Researcher: The target is a bacterial RelE/ParE family toxin from a type II toxin-antitoxin system.

Toxin sequence: MSRAYEVEFELSAMKALRRIRRADQQRILRAAHALGDDPRPDGCKKLTGAEGYRVRVGNYRIVYLVEDAVRIVTVTRIGHRREVYDR

Starting nanobody, numbered sequentially along the chain: QVQLQESGGGLVQAGGSLRLSCAASGSTGNIYFTGWYRQAPGKEREFVAAIYPGGITVYADSVKGRFTISRDNAKNTVYLQMNSLKPEDTAVYYCAVELEDDEGYDYWGQGTQVTVSS

A model of the two together, with the target as the first chain:
């Protein structure tokens, strides 16, 4: 078992995470951690008109950037799906 | 119940490095969040860096690229490697933990002084 990418949160994403119920936080953290093994999993979508990707976790979406050269995934936003629409 | 002991602080010249340690003891099996905070005289305490289960990390913008947080699970110790130190980094550094079973309650260390001279 090896991790291809390191996973970080931006401070704003961490603050959003901490306002969410602990059980949902843990689901989101597991999904974010899995991005370290595969940063473009089945079900991810590239953002329209912006850099980065998103994946769904229950009623939430994780928005993230992938820097392949340095092998870092950065979670930049966590939002409820009604607040983060796919365009 | 968790007790935290910071160490590794001291006086260093600008451009230098220090490594802070936060050793946890007591009921440590359920640590969910370990963070470093700092407080300079006359200022509010501010977030520096944190680590979650699975090794996911967070940094304040002011330290990103210069500081690295890491964890040694065998020693129940979290480290903050501080490189390229600036006088603005001068503060008392505190570690804090949140347990999985005690949402909303933070356990705090006593703090360690870091002084960066120009």
């Amino acid at each position: 078992m090896s991790r291809a990418y390191e996973v970080e949160f931006e401070l704003s994403a961490m603050k959003a995470l901490r306002r969410i119920r602990r059980a949902d936080q843990q689901r989101i953290l597991r999904a974010a951690h899995a991005l370290g093994d595969d940063p473009r999993p089945d079900g991810c979508k590239k953002l329209t008109g912006a850099e980065g990707y998103r994946v769904r976790v229950g009623n939430y979406r994780i928005v993230y950037l992938v820097e392949d050269a340095v092998r870092i995934v950065t979670v930049t936003r966590i939002g409820h799906r009604r607040e983060v629409y796919d365009r | 119940q968790v007790q935290l002991q910071e160490s590794g602080g001291g006086l260093v010249q600008a451009g230098g490095s220090l490594r802070l340690s936060c050793a946890a003891s007591g009921s440590t099996g359920n640590i969910y969040f370990t963070g470093w905070y700092r407080q300079a005289p006359g200022k509010e305490r501010e977030f520096v860096a944190a680590i979650y289960p699975g090794g996911i990390t967070v940094y304040a913008d002011s330290v990103k690229g210069r500081f690295t947080i890491s964890r040694d699970n065998a020693k129940n110790t979290v480290y903050l490697q501080m490189n390229s130190l600036k006088p603005e980094d001068t503060a008392v550094y505190y570690c804090a933990v949140e347990l999985e079973d005690d949402e909303g309650y933070d356990y705090w260390g006593q703090g360690t002084q870091v002084t960066v001279s120009s």

Modeller: Every structure and every effect on binding here is computed rather than measured.

Researcher: What does Tyr32Phe do in the nanobody's CDR1?

Modeller: Tyr32 rests against the toxin's Arg22 and Leu29 and hydrogen-bonds to its Gln25. The change is predicted to boost binding, so this mutant becomes the parent sequence. Phe32 gives up the hydrogen bond but lies against all of those residues and Gln26, suggesting that the ring matters more than the hydroxyl.

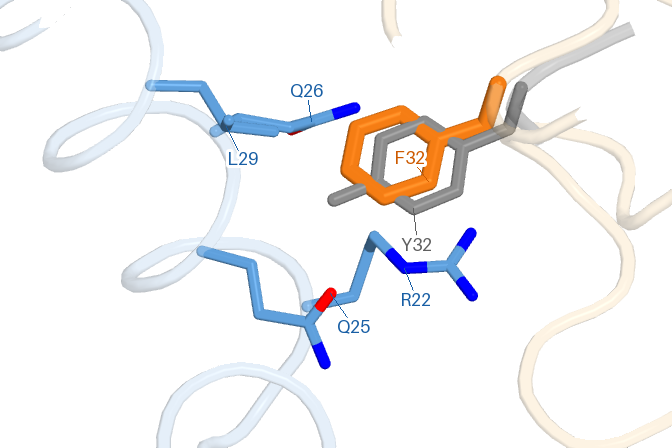
Tyr32Phe beside the toxin's Arg22, Gln25, Gln26 and Leu29, with the old side chain gray, the new one orange and toxin residues blue. In every panel, a dashed line is a polar contact in that particular model; a bond that most other predictions lack is treated as absent in the text.

Researcher: And Ile56Leu, in CDR2?

Modeller: Ile56 sits among the toxin's Val7, Phe9, Ala32 and His33. Leucine is predicted to diminish binding sharply, and the complex has no reliable placement. Leucine is similarly hydrophobic but branches farther from the backbone, so this site may be selective for shape.

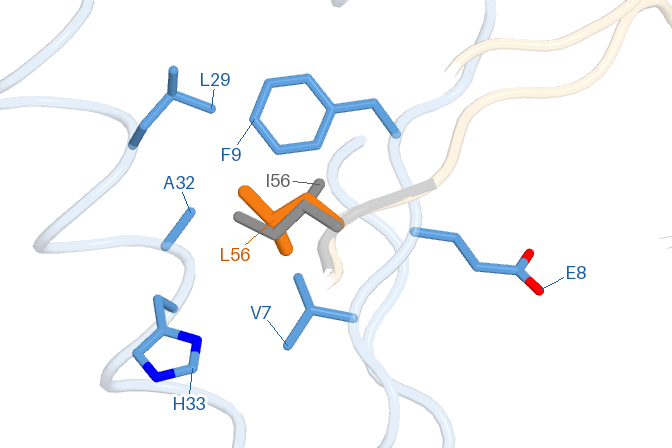
Ile56Leu overlaid on the parent's pose, near the toxin's Val7, Phe9, Leu29, Ala32 and His33.

Researcher: What about Ile56Arg?

Modeller: It replaces the same isoleucine in that largely nonpolar patch. Again the prediction is greatly diminished binding, with no dependable pose. A long, charged side chain is probably hard to accommodate there. Ile56 stays.

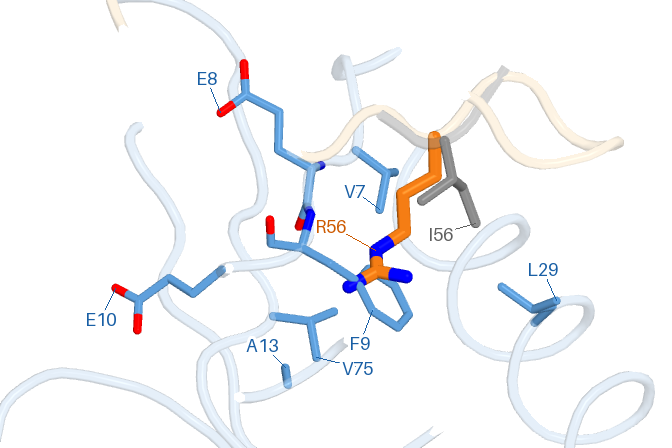
Ile56Arg overlaid on the parent's pose, near the toxin's Val7, Glu8, Phe9, Glu10 and Leu29.

Researcher: How does Asp102Glu fare in CDR3?

Modeller: Asp102 has no consistent contact with the toxin. Lengthening it is predicted to boost binding, and Glu102 joins the parent sequence. It only grazes the toxin's Arg22, while the nanobody's framework Tyr37 gains a hydrogen bond to the toxin's Arg18. The effect may be indirect, since the glutamate's own contact explains little.

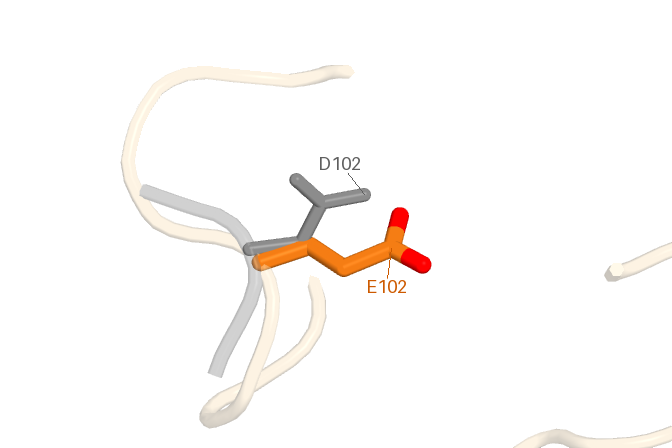
Asp102Glu, with no toxin residue close enough to be drawn.

Researcher: What happens with Phe32Leu?

Modeller: Phe32 covers the toxin's Arg22, Gln25, Gln26 and Leu29. This mutant is predicted to diminish binding and is dropped. Leu32 reaches only Arg22 and Leu29. The nanobody's Ile56 also loses the toxin's Leu29, and its Glu100 loses a backbone hydrogen bond to Arg22. Leucine seems too small to stand in for a broad, flat ring.

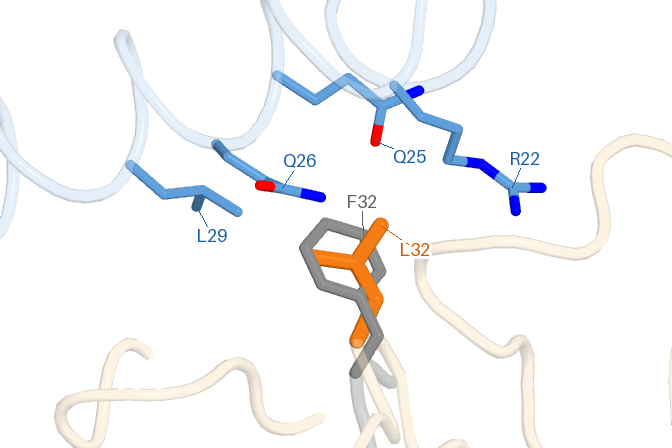
Phe32Leu beside the toxin's Arg22, Gln25, Gln26 and Leu29.

Researcher: And Phe32Asp?

Modeller: That removes the same ring from the toxin helix running from Arg22 to Leu29. Predicted binding is diminished severely, and the docking becomes uncertain. Although aspartate could in principle pair with Arg22, it probably leaves the helix uncovered and puts a charge beside the nonpolar Leu29.

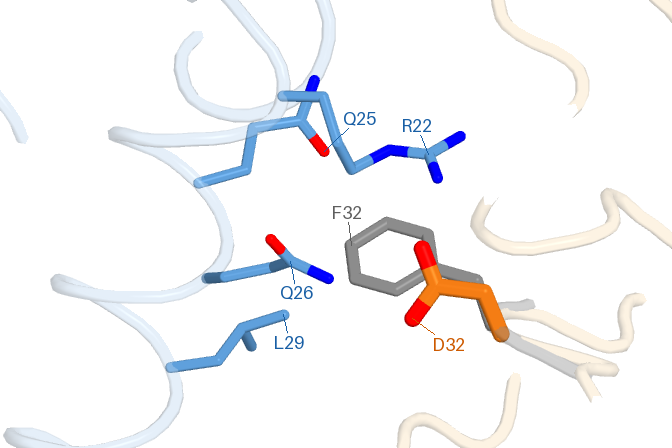
Phe32Asp overlaid on the parent's pose, with the toxin's Arg22, Gln25, Gln26 and Leu29.

Researcher: What of Phe32Tyr, now that Glu102 is present?

Modeller: It puts the hydroxyl back on the ring lying along that helix. Binding is predicted to stay about the same, so Phe32 remains. Tyr32 regains the hydrogen bond to the toxin's Gln25 but misses Gln26, and the nanobody's Tyr37 lets go of the toxin's Arg18. Phenylalanine's earlier advantage evidently may depend on context; the firmer inference is that this position favors an aromatic ring.

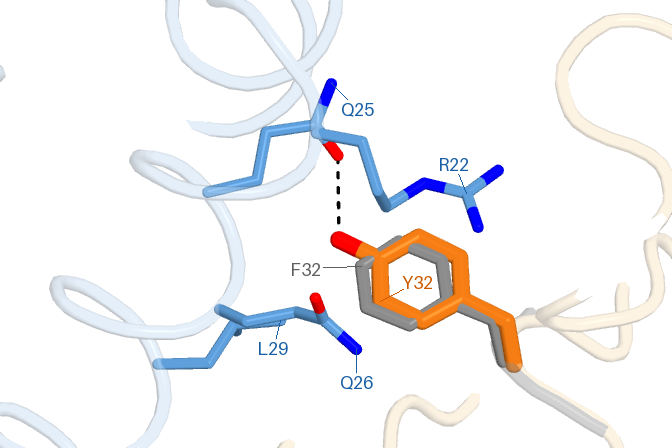
Phe32Tyr beside the toxin's Arg22, Gln25, Gln26 and Leu29.

Researcher: What does Phe33Trp do, next door in CDR1?

Modeller: Phe33 leans on the toxin's Arg18. Tryptophan is predicted to diminish binding strongly and is not kept. It still touches Arg18, so the contacts don't explain the loss, though the larger ring may fit poorly.

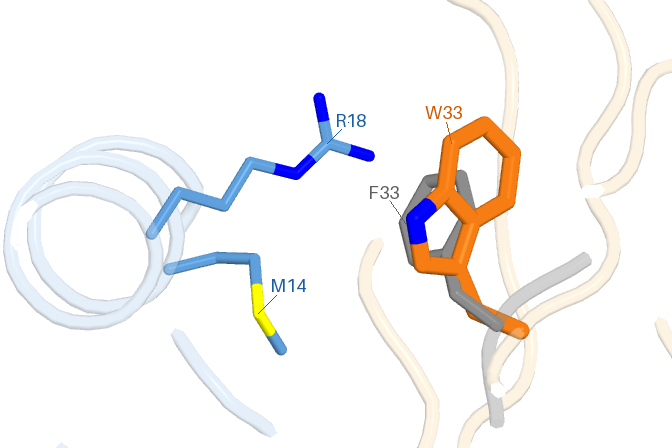
Phe33Trp with the toxin's Met14 and Arg18.

Researcher: And Gly54Ile, in CDR2?

Modeller: Gly54 hydrogen-bonds through its backbone to the toxin's His33. The change is predicted to leave binding essentially unaltered, and the parent sequence stands. Ile54 keeps that bond and meets the toxin's Arg30 and His33. Elsewhere, the nanobody's Tyr59 picks up the toxin's Glu8 while its Tyr52 loses Met14. There seems to be room for a side chain, though this one brings no net gain.

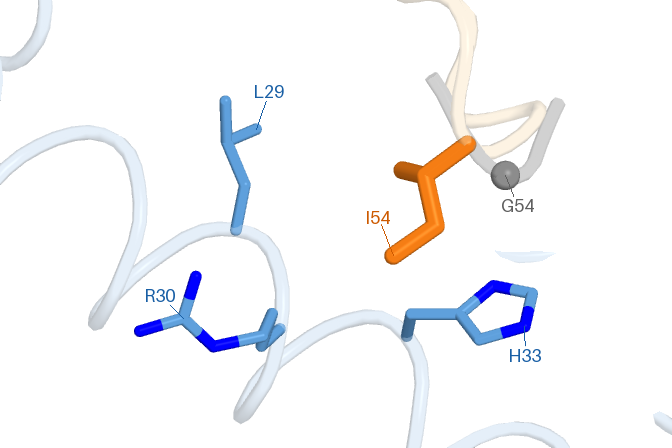
Gly54Ile near the toxin's Leu29, Arg30 and His33.

Researcher: How about Glu98Phe, in CDR3?

Modeller: Glu98 forms salt bridges with the toxin's Arg18 and Arg22. Phenylalanine is predicted to diminish binding drastically, leaving no trustworthy arrangement of the complex. A bulky ring unable to accept hydrogen bonds probably suits this space between arginines badly.

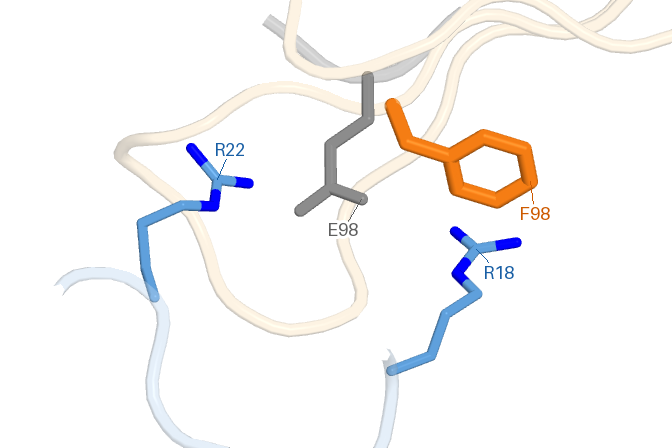
Glu98Phe overlaid on the parent's pose, with the toxin's Arg18 and Arg22.

Researcher: What comes of Phe33Leu?

Modeller: It replaces the ring resting on the toxin's Arg18. Here the prediction is steeply diminished binding, so Phe33 stays. Leu33 merely brushes the toxin's Met14 and Arg18. The nanobody's Tyr37 loses its bond to Arg18, and its Glu103 leaves Arg22, although its Glu102 gains a backbone hydrogen bond there. With tryptophan also disfavored, the site appears to need both the size and the flat face of phenylalanine.

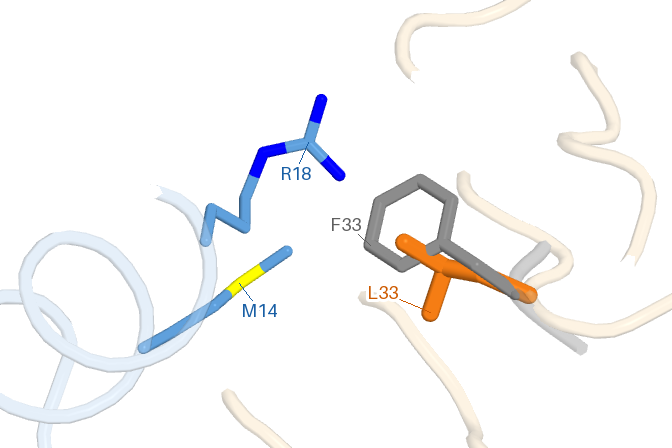
Phe33Leu with the toxin's Met14 and Arg18.

Researcher: And Ile56Met?

Modeller: In the current parent sequence, Ile56 touches the toxin's Val7, Phe9, Leu29, Ala32 and His33. Methionine is predicted to diminish binding, though less than leucine or arginine, and is set aside. It reaches the same residues, but the nanobody's Gly54 loses its backbone bond to His33. Isoleucine's compact shape, branched next to the backbone, may seat the loop better than any of these replacements.

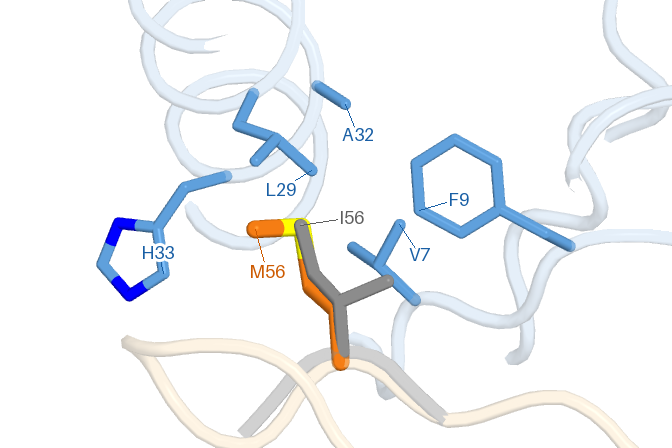
Ile56Met among the toxin's Val7, Phe9, Leu29, Ala32 and His33.

Researcher: What does Thr57Tyr do in CDR2?

Modeller: Thr57 makes backbone-to-backbone hydrogen bonds with Val7 and Phe9 on a toxin strand. Predicted binding hardly moves, and threonine is retained. Tyr57 preserves those bonds and touches the toxin's Glu6, while the nanobody's Tyr59 meets the toxin's Glu8. Because the pairing uses main-chain atoms, the side chain probably matters little.

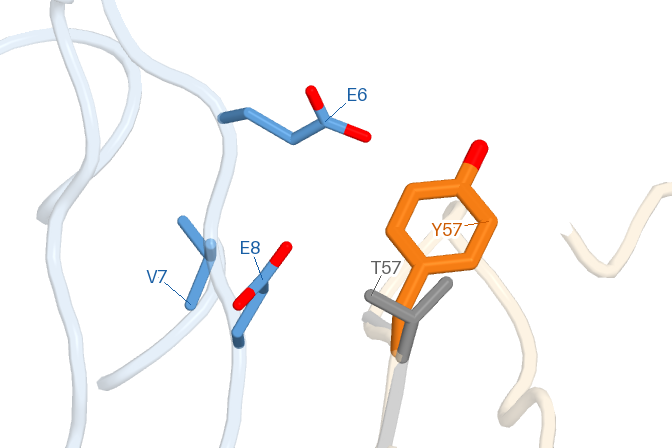
Thr57Tyr alongside the toxin's Glu6, Val7 and Glu8.

Researcher: And its neighbor, with Val58Ala?

Modeller: Val58 nestles against the toxin's Phe9, Leu11 and Met14. Trimming it is predicted to diminish binding, so valine stays. Ala58 no longer reaches Leu11, and the nanobody's Tyr52 loses Met14. A lone methyl group likely leaves this hydrophobic patch underfilled.

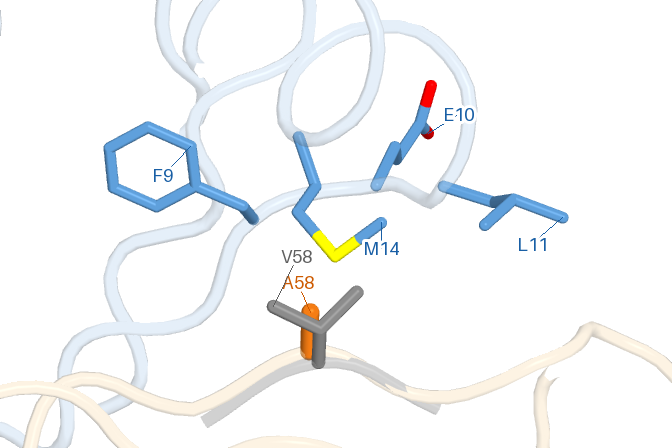
Val58Ala near the toxin's Phe9, Glu10, Leu11 and Met14.

Researcher: What happens with Gly54Tyr?

Modeller: The glycine offers only its backbone bond to the toxin's His33. Tyrosine is predicted to boost binding and is carried into the parent sequence. Tyr54 spreads over the toxin's Leu29, Arg30 and His33, although the backbone bond disappears and the nanobody's Ile56 loses the toxin's Ala32. As isoleucine was neutral here, the gain probably comes from a long, flat ring covering more of the helix.

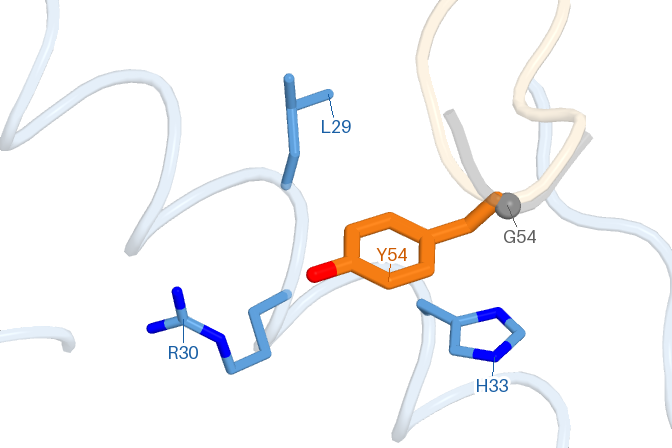
Gly54Tyr against the toxin's Leu29, Arg30 and His33.

Researcher: How does Tyr52Leu fare, also in CDR2?

Modeller: Tyr52 contacts the toxin's Met14, Leu17 and Leu29. The mutant is predicted to bind about as well as the parent sequence and is not adopted. Leu52 keeps only Leu29, but the nanobody's Phe33, Pro53 and Ile56 pick up the toxin's Met14, Leu29 and Glu8, respectively. Its Phe32 loses Gln26, its Tyr37 loses Arg18 and its Ile56 loses Leu29. The neighbors seem to rearrange enough to compensate.

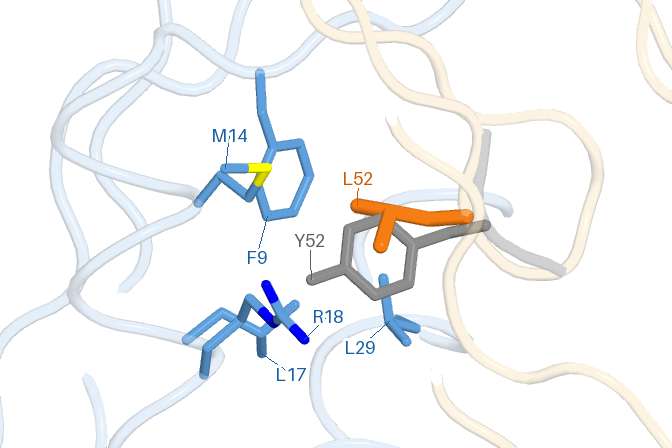
Tyr52Leu with the toxin's Phe9, Met14, Leu17, Arg18 and Leu29.

Researcher: And Asp106Leu, in CDR3?

Modeller: Asp106 forms a salt bridge with the toxin's Arg18. No appreciable difference in binding is predicted, and aspartate remains. Leu106 makes no lasting contact. The nanobody's Tyr52 and Val58 gain the toxin's Arg18 and Leu11, while its Phe32, Tyr37 and framework Phe47 lose Gln25, Arg18 and Met14, respectively. The bridge appears dispensable, perhaps because the nanobody's Glu98 already pairs with that arginine.

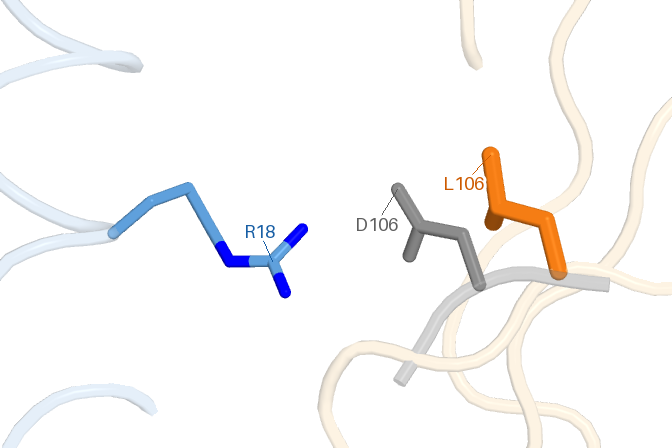
Asp106Leu with the toxin's Arg18.

Researcher: What about Tyr52Phe?

Modeller: This takes the hydroxyl off the ring facing the toxin's Met14, Leu17 and Leu29. Binding is predicted to hold steady, so Tyr52 stays. Phe52 keeps those contacts and adds Arg18. The nanobody's Pro53 gains the toxin's Leu29, while its Phe32 loses Gln26 and its Tyr37 loses Arg18. Together with leucine, this suggests that various sizable hydrophobic side chains serve here.

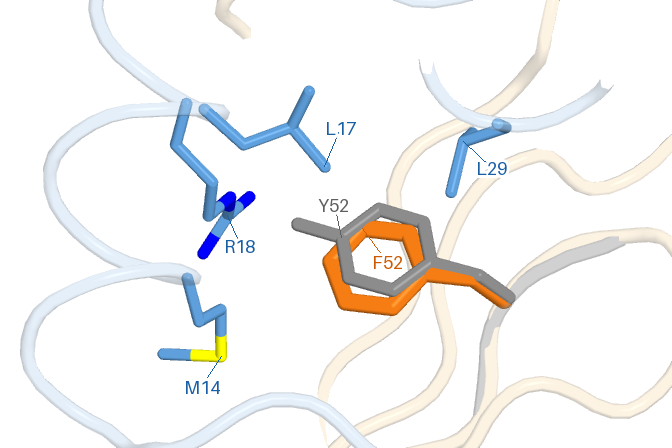
Tyr52Phe with the toxin's Met14, Leu17, Arg18 and Leu29.

Researcher: And Glu98Gln?

Modeller: It neutralizes the glutamate bridging the toxin's Arg18 and Arg22. Predicted binding is much the same, and Glu98 is kept. Gln98 trades the salt bridges for a hydrogen bond to Arg22, and the nanobody's Tyr37 loses its bond to Arg18. Given the large predicted loss with phenylalanine, a polar side chain of this size seems more important than the charge.

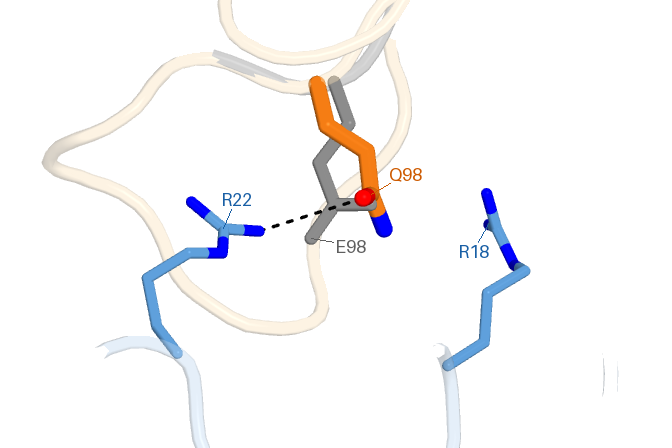
Glu98Gln with the toxin's Arg18 and Arg22.

Researcher: Which design comes out best overall?

Modeller: The one combining Tyr32Phe, Asp102Glu and Gly54Tyr. Together they are predicted to boost binding greatly over the starting nanobody, and the interface is modelled with confidence.

Its sequence is: QVQLQESGGGLVQAGGSLRLSCAASGSTGNIFFTGWYRQAPGKEREFVAAIYPYGITVYADSVKGRFTISRDNAKNTVYLQMNSLKPEDTAVYYCAVELEDEEGYDYWGQGTQVTVSS

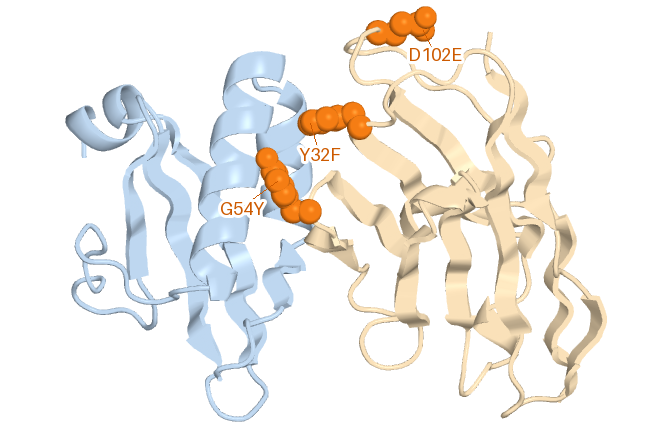
The final complex, with the toxin pale blue, the nanobody pale orange and side chains that differ from the start as orange spheres.

Researcher: What does this toxin want from a binder?

Modeller: The predictions favor closely fitted hydrophobic side chains beside a paired strand. In the nanobody, that means isoleucine at 56 against the toxin's Val7, Phe9, Leu29 and His33, valine rather than alanine at 58 against Phe9 and Met14, and the backbone of 57 bonded to the toxin's strand.

They also favor rings on the toxin's helices: phenylalanine or tyrosine at nanobody position 32 over Arg22 to Leu29, phenylalanine specifically at 33 against Arg18, and tyrosine at 54 over Leu29, Arg30 and His33. In CDR3, glutamate or glutamine suits 98, facing the toxin's arginines, and glutamate is preferred to aspartate at 102 for unclear reasons. Positions 52, 57 and 106 tolerate the replacements tried, so a contact gained or lost need not alter predicted binding.

The predictions argue against charge at 32 or 56, shrinking 32 or 58, and a bulky nonpolar ring at 98. At 33 and 56, even changes that look conservative carry a large predicted cost.